User: The target is a bacterial ArsR family transcriptional regulator: MAKALDPHCRAFQSAIDLLARPWTGLILGLLQGGPLRFSELEERAQGVGAKTLSARLKELEARDVVARHVEAGPPVRVRYALTPRGQAFEGVAAAIERWGRVLVAEEAGPRAKTR

The starting design is a 68-residue minibinder: SKEEEAGREFFELALKAYEEYKSKGLSEVEFFEKIDKIKAEIAKKYGKELASDLFGLFMFAIIDILSQ

Structure prediction before any mutation:
Amino acid sequence: MAKALDPHCRAFQSAIDLLARPWTGLILGLLQGGPLRFSELEERAQGVGAKTLSARLKELEARDVVARHVEAGPPVRVRYALTPRGQAFEGVAAAIERWGRVLVAEEAGPRAKTR
Amino acid sequence: SKEEEAGREFFELALKAYEEYKSKGLSEVEFFEKIDKIKAEIAKKYGKELASDLFGLFMFAIIDILSQ
């Protein structure tokens, strides 16, 4: 009987596949601070085009990582928020940010005053 | 309200562009360029945040249709 696949390998691969799409990590990171409107996401995710942002949000909704919250009334308002599945990304988002700060600090390096 | 008026205007223009795309009067690239122009026009009349939010609402609906 073939050994069952390691559940941790499948879970890791799923996470990697999700994050491999450009802008996905940034969008998830922005949403860890709470629900945001499309305009707020577009403004904070510098350089993402609005068409690309729409596509990424649609993909994340399809994976039940992001939800659209539609508030009825005049006018209709839509906010994007992390689902419980998306909220589980919180620790990963923080670790990525910390590692990113390390990577940026290495490039900037303190000036060497002594030889 | 102004927000309701902006939504009506955005969607009327965007659906007209979609009909042009469907009738082969526009390429997909030209269609999205036209939606971008509508967003800019609405931003001038009603504000950029409202135009952006309307763009997001429209695109979320249309992506499913275009991907069928």
């Amino acid at each position: 009987m073939a050994k069952a696949l390691d559940p941790h390998c499948r879970a890791f691969q799923s996470a990697i596949d999700l994050l491999a799409r450009p802008w996905t990590g940034l969008i998830l990171g922005l949403l860890q601070g709470g629900p945001l409107r499309f305009s707020e996401l577009e403004e904070r995710a510098q350089g993402v085009g609005a068409k690309t942002l729409s596509a990424r949000l649609k993909e994340l909704e399809a994976r039940d990582v992001v939800a659209r919250h539609v508030e009825a009334g005049p006018p209709v308002r839509v906010r994007y928020a992390l689902t419980p599945r998306g909220q589980a990304f919180e620790g990963v988002a923080a670790a990525i940010e910390r590692w990113g700060r390390v990577l940026v600090a290495e490039e900037a390096g303190p000036r060497a005053k002594t030889r | 309200s102004k927000e309701e008026e902006a939504g009506r205007e955005f969607f009327e223009l965007a659906l007209k562009a979609y009909e042009e795309y469907k009738s082969k009067g526009l390429s997909e690239v030209e269609f999205f360029e036209k939606i971008d122009k509508i967003k800019a026009e609405i931003a001038k009349k009603y504000g950029k945040e409202l135009a952006s939010d309307l763009f997001g609402l429209f695109m979320f609906a249309i992506i499913d249709i275009l991907s069928q």

How does it sit?

Reply: All structures and outcomes here are computed estimates, not measurements. The binder rests mainly on its third helix, where F55, M59, F60 and I63 lie against a target surface that includes F38, A50, K51, S54, K58, R68 and Y80. Binder E49 and D53 form salt bridges with target R37, and D64 with target K58. From the first two helices, E3 pairs with target R77, K39 pairs with target E42, and F32 leans on target K51.

User: What does E3D+L50E+G56E do to the binder?

Reply: It is predicted to be advantageous and becomes the best design so far. In helix 3, G56 hardly reaches the target, whereas E56 lies against target F38, V78 and Y80, hydrogen-bonds to Y80 and pairs with R68. Glutamate plausibly suits this pocket by offering a carbon stem for packing and a charged tip for polar partners. E50 gains contact with target P75, while D3 gives up the R77 salt bridge and rests on P74 and P75. No swap can be credited alone.

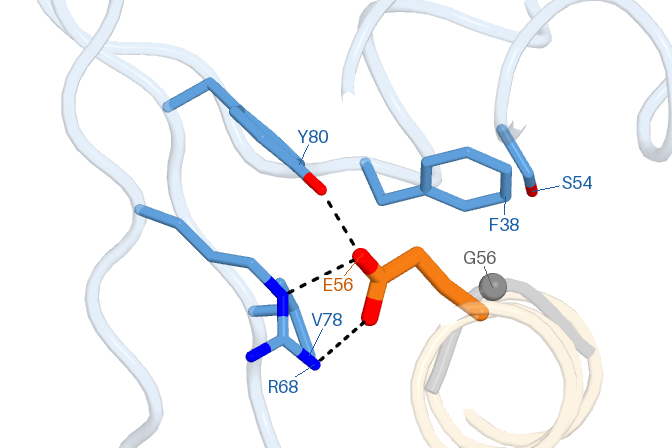
G56E beside target F38, R68, V78 and Y80, with the old side chain gray, the new one orange and target residues blue. These views use one predicted model apiece and draw its polar contacts as dashes; the description keeps to bonds found in a majority of the models.

User: On that design, what about D3E+K39Y+E56S?

Reply: This candidate scores far below it. S56 keeps the hydrogen bond to target Y80 but loses R68 and V78, suggesting that a short polar group cannot fill the pocket. Y39 trades the salt bridge with target E42 for a hydrogen bond and touches A50. E3 keeps the same proline contacts.

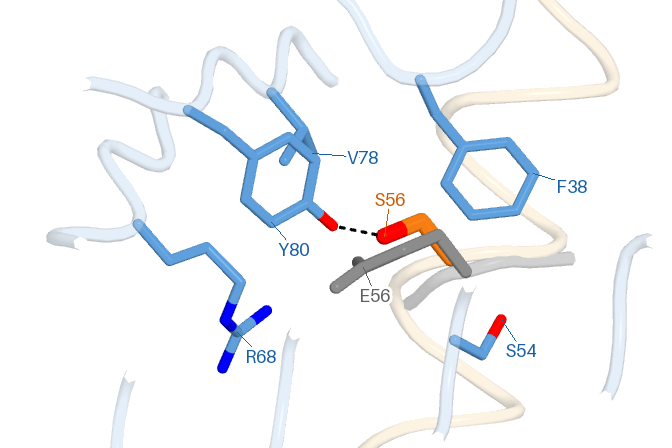
E56S near target F38, R68, V78 and Y80.

User: And E49L+E56L+F60A?

Reply: The set is predicted to be severely damaging, and no reliable pose emerges. Leucine cannot reproduce E56's polar bonds, and alanine removes the ring lying against target K58 and R68. Either loss could matter, as could the change beside target S39.

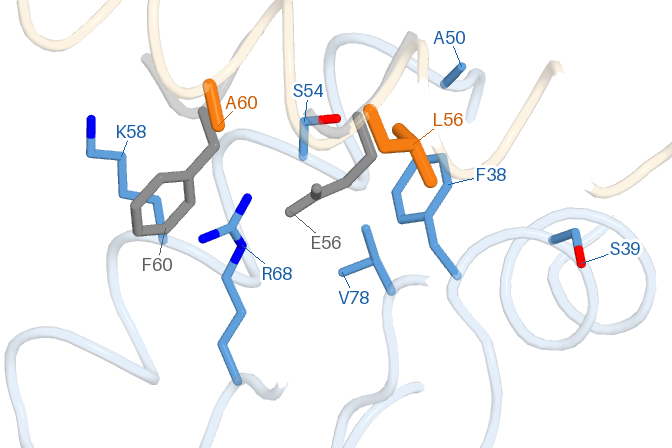
E56L+F60A laid onto the earlier pose, near target F38, K58, R68 and V78.

User: How does K39F+E49D+E56K fare?

Reply: It falls far below the best design so far, with an uncertain placement. Lysine puts a positive charge where E56 pairs with target R68, and F39 cannot form the salt bridge to target E42. The effect of D49 cannot be separated out.

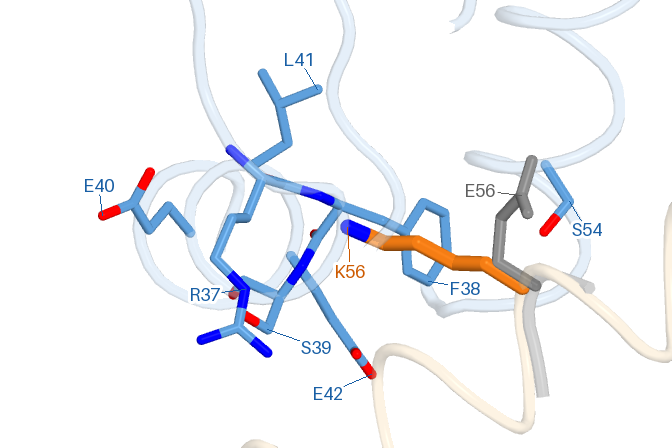
E56K laid onto the earlier pose, near target F38, S39, E42 and S54.

User: What happens with E50L+E56A+I63S?

Reply: The prediction is heavily damaging. A56 still touches target F38 and V78 but has no bonds to R68 or Y80, and L50 only grazes target P75. S63 hydrogen-bonds to target K58, yet binder F60 and D64 both lose that lysine.

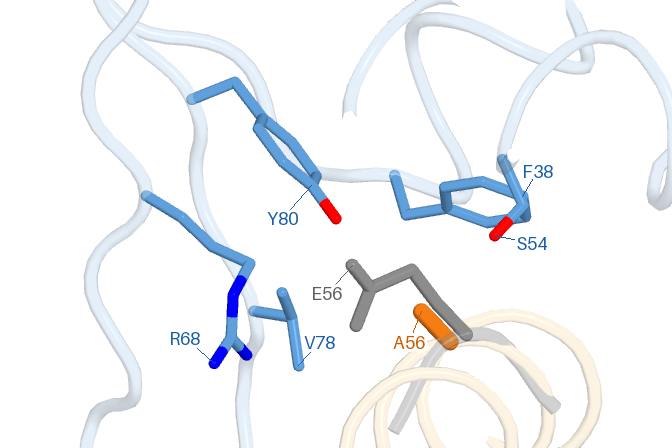
E56A among target F38, R68, V78 and Y80.

User: What about F32L+L54V+E56I?

Reply: It scores far below the best design so far, and the model cannot place it confidently. Smaller side chains replace those touching target K51 and V76, while isoleucine offers nothing to the Y80 hydroxyl. These are possible causes only.

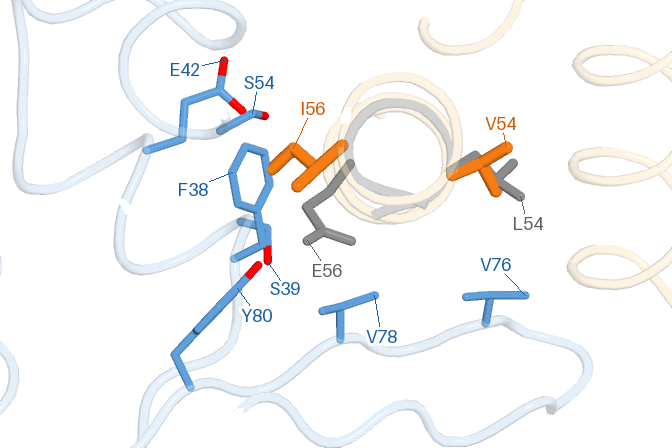
E56I+L54V laid onto the earlier pose, near target F38, V76, V78 and Y80.

User: And E4S+D53S+E56Q?

Reply: This too is predicted to be strongly damaging, with no dependable pose. Glutamine keeps E56's size but not its charge. However, D53S also removes the salt bridge to target R37, and E4S shortens a side chain touching target P74, so the charge at 56 is not tested alone.

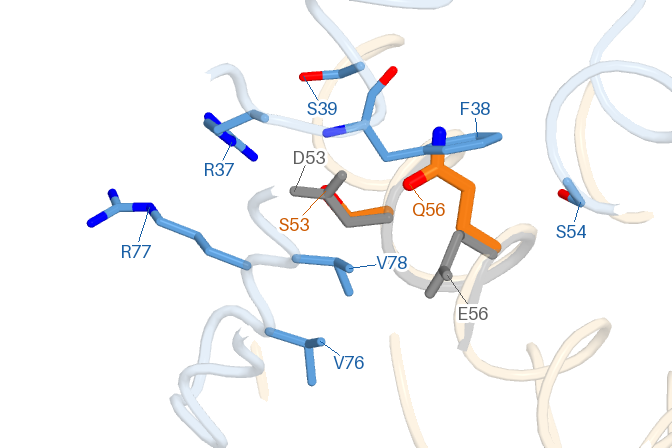
E56Q+D53S laid onto the earlier pose, near target R37, F38, S39 and V78.

User: How about D53N+F55M+F60M?

Reply: The candidate scores far below the best design so far and finds no settled pose, despite keeping E56. Asparagine cannot form a salt bridge with target R37. Flexible methionines replace the rings against target A50, K51, K58 and R68, which may loosen the fit.

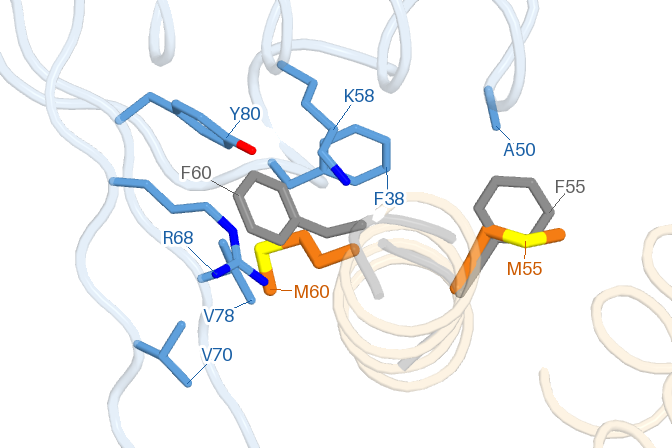
F60M+F55M laid onto the earlier pose, near target F38, A50, K58 and R68.

User: What does K39R+E50S+F60L give?

Reply: A very damaging predicted result, again without a trustworthy pose. Arginine keeps the charge facing target E42, serine shortens the side chain at target P75, and leucine stays hydrophobic beside target K58. The earlier contacts do not explain so large a drop.

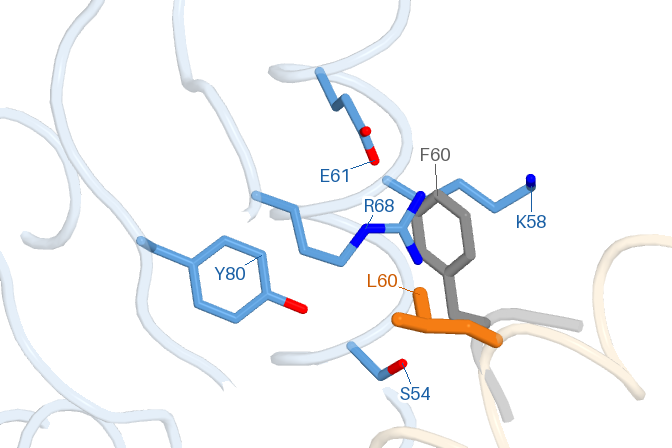
F60L near target K58, E61, R68 and Y80.

User: And L57Y+F60I+I63D?

Reply: It scores above the best design so far and takes its place. Y57 covers target V70 and V76, as leucine did. I60 keeps target R68 but leaves K58, which now pairs with binder D63 instead of D64. An acid suits that lysine, though its share of the gain is unknown. Binder E50 moves from target P75 to a salt bridge with R77. E56 loses its R68 salt bridge and gains a hydrogen bond to target S54, so that bridge appears dispensable.

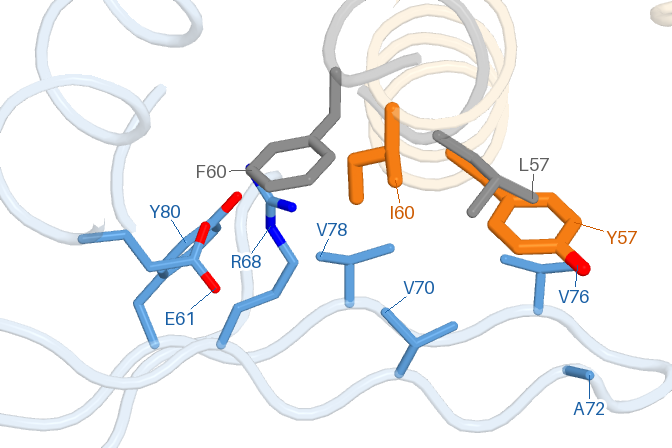
F60I+L57Y beside target R68, V70, V76 and V78.

User: From there, what does F32H+F55M+Y57E do?

Reply: It is predicted to be highly damaging. H32 scarcely meets target K51, and M55 loses the ring's contacts with target F38, A50 and K51. E57 leaves target V70 and V76 for a salt bridge with R77 and a hydrogen bond to the V78 backbone. The new polar bonds apparently cannot make up for the lost packing.

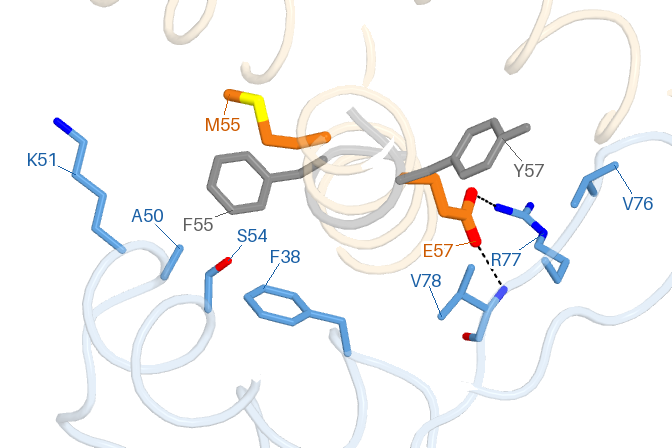
Y57E+F55M near target A50, K51, V76 and R77.

User: What about I35L+E49D+F55Y?

Reply: This set is predicted to be advantageous, and it becomes the best design so far. Y55 keeps a ring against target A50 and K51, though it loses F38. D49, like E49, touches target S39 and sits near the like charge of E43. Position 35 in helix 2 has no steady target contact before or after. The contacts leave the gain unexplained.

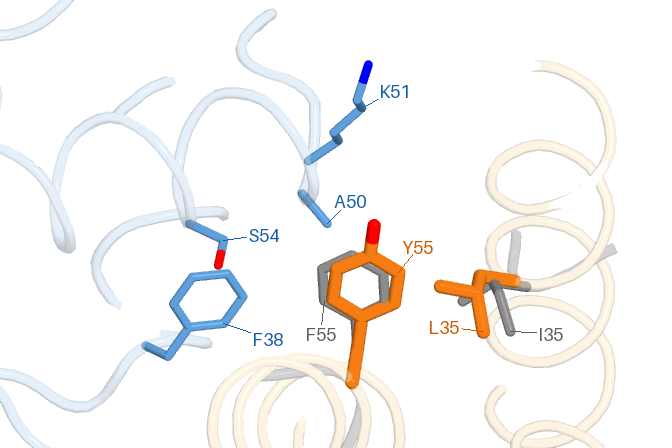
F55Y+I35L with target F38, A50, K51 and S54.

User: How does E50V+S52N+E56L compare with that?

Reply: It scores far below, and its pose is unreliable. Valine cannot pair with target R77, and leucine cannot hydrogen-bond to target S54 or Y80. Asparagine may also crowd the spot where S52 meets target S39 and E42.

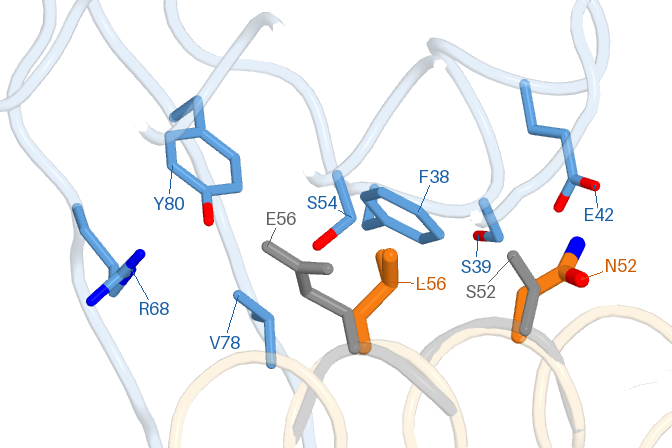
E56L+S52N laid onto the earlier pose, near target S39, E42, S54 and Y80.

User: And D49H+E56K+Y57F?

Reply: The predicted effect is severely damaging, with no clear pose. F57 retains a ring, and H49 removes an acid near target E43. Lysine at 56, close to target R68, is the likelier problem, although that is an inference.

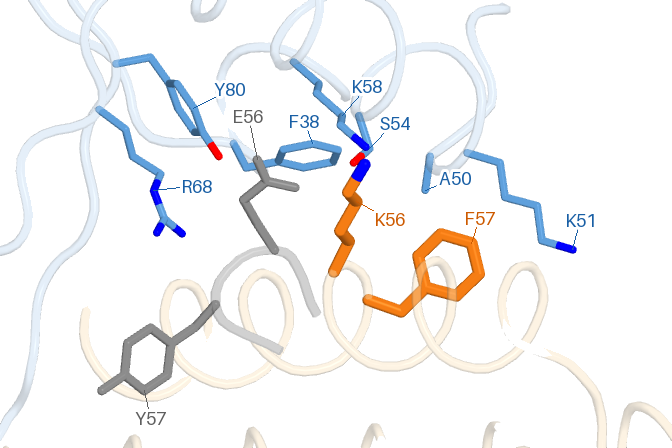
E56K+Y57F near target F38, S54, R68 and Y80.

User: What happens with D3I+D53S+E56L?

Reply: It lands far below the best design so far. L56 still lies against target F38, V78 and Y80 but loses the hydrogen bonds, suggesting that filling the pocket is not enough. S53 loses target R37 and the S39 backbone, although binder D49 picks up bonds to R37 and S39. I3 keeps the proline contacts.

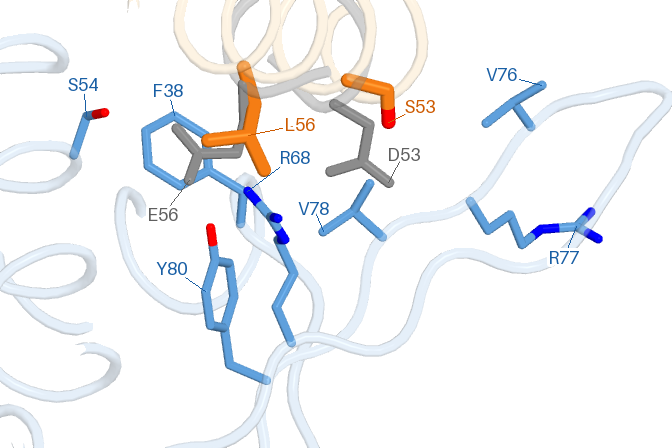
E56L+D53S near target F38, S54, V78 and Y80.

User: How about E56M+Y57N+D63E?

Reply: It is predicted to be strongly damaging. M56 touches target F38, S54 and Y80 without hydrogen-bonding to them. N57 bonds to the backbone of target V76 but loses V70, and the longer E63 pairs with target R68 instead of K58.

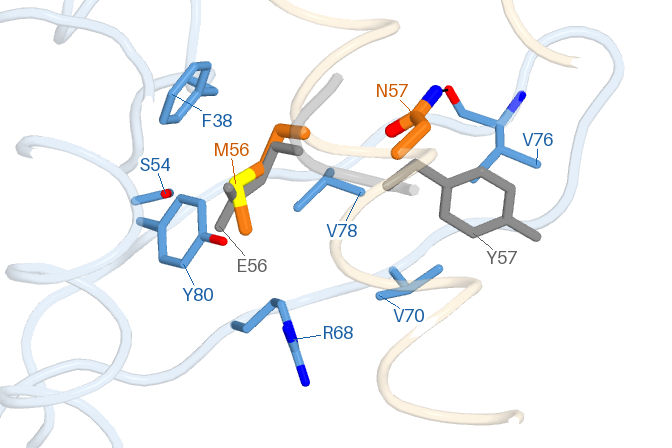
E56M+Y57N near target S54, V70, V76 and Y80.

User: And E50L+E56G+I60F?

Reply: This candidate, which restores the starting residues at those positions, scores below the best design so far. L50 loses target R77, and G56 leaves the pocket nearly empty. F60 spreads over target L57, K58, R68 and Y80, which may explain why the drop is milder than with the other replacements of E56.

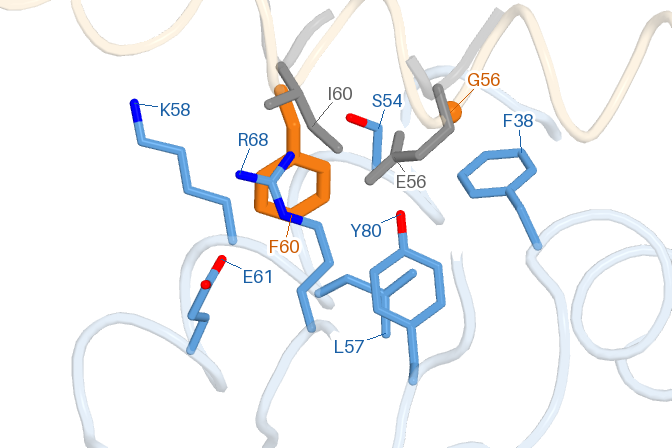
I60F+E56G near target F38, K58, R68 and Y80.

User: Which design is best overall?

Reply: It carries E3D+I35L+E49D+L50E+F55Y+G56E+L57Y+F60I+I63D, scores far above the start and has a confidently predicted interface: SKDEEAGREFFELALKAYEEYKSKGLSEVEFFEKLDKIKAEIAKKYGKDEASDLYEYFMIAIDDILSQ

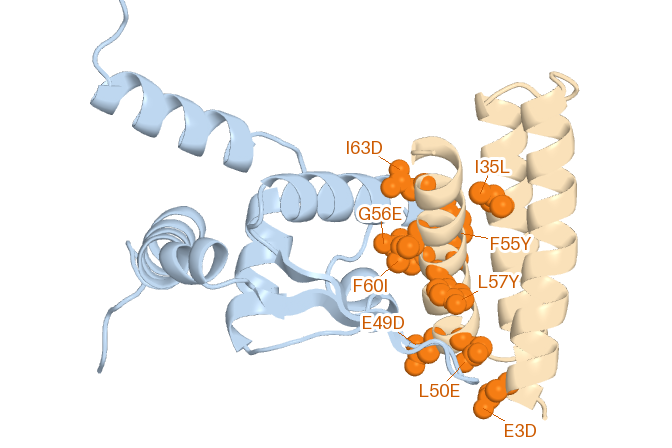
The final complex, with the target pale blue, the binder pale orange and side chains differing from the start as orange spheres.

User: What does this target want from a binder?

Reply: The predictions favor a helix that combines well-placed acids with hydrophobic packing, though swaps always come in groups, so each preference is inferred. The clearest is glutamate at binder position 56, lying against target F38 and V78 and hydrogen-bonding to S54 and Y80. Every candidate replacing it scores lower, whether the substitute is small, hydrophobic, neutral and polar, or positive.

Around it, the favored acids are binder E50 for target R77, D53 for R37 and D63 for K58. Binder S52 and K39 both engage target E42. Packing comes from aromatic rings at binder 32 and 55 against target K51, tyrosine at 57 over target V70 and V76, and isoleucine at 60 against target R68 and V78.

The predictions argue against neutralizing D53 or E56, putting methionine in place of the ring at 55, and trading the hydrophobic cover at 57 for a smaller polar side chain, even one that makes new bonds.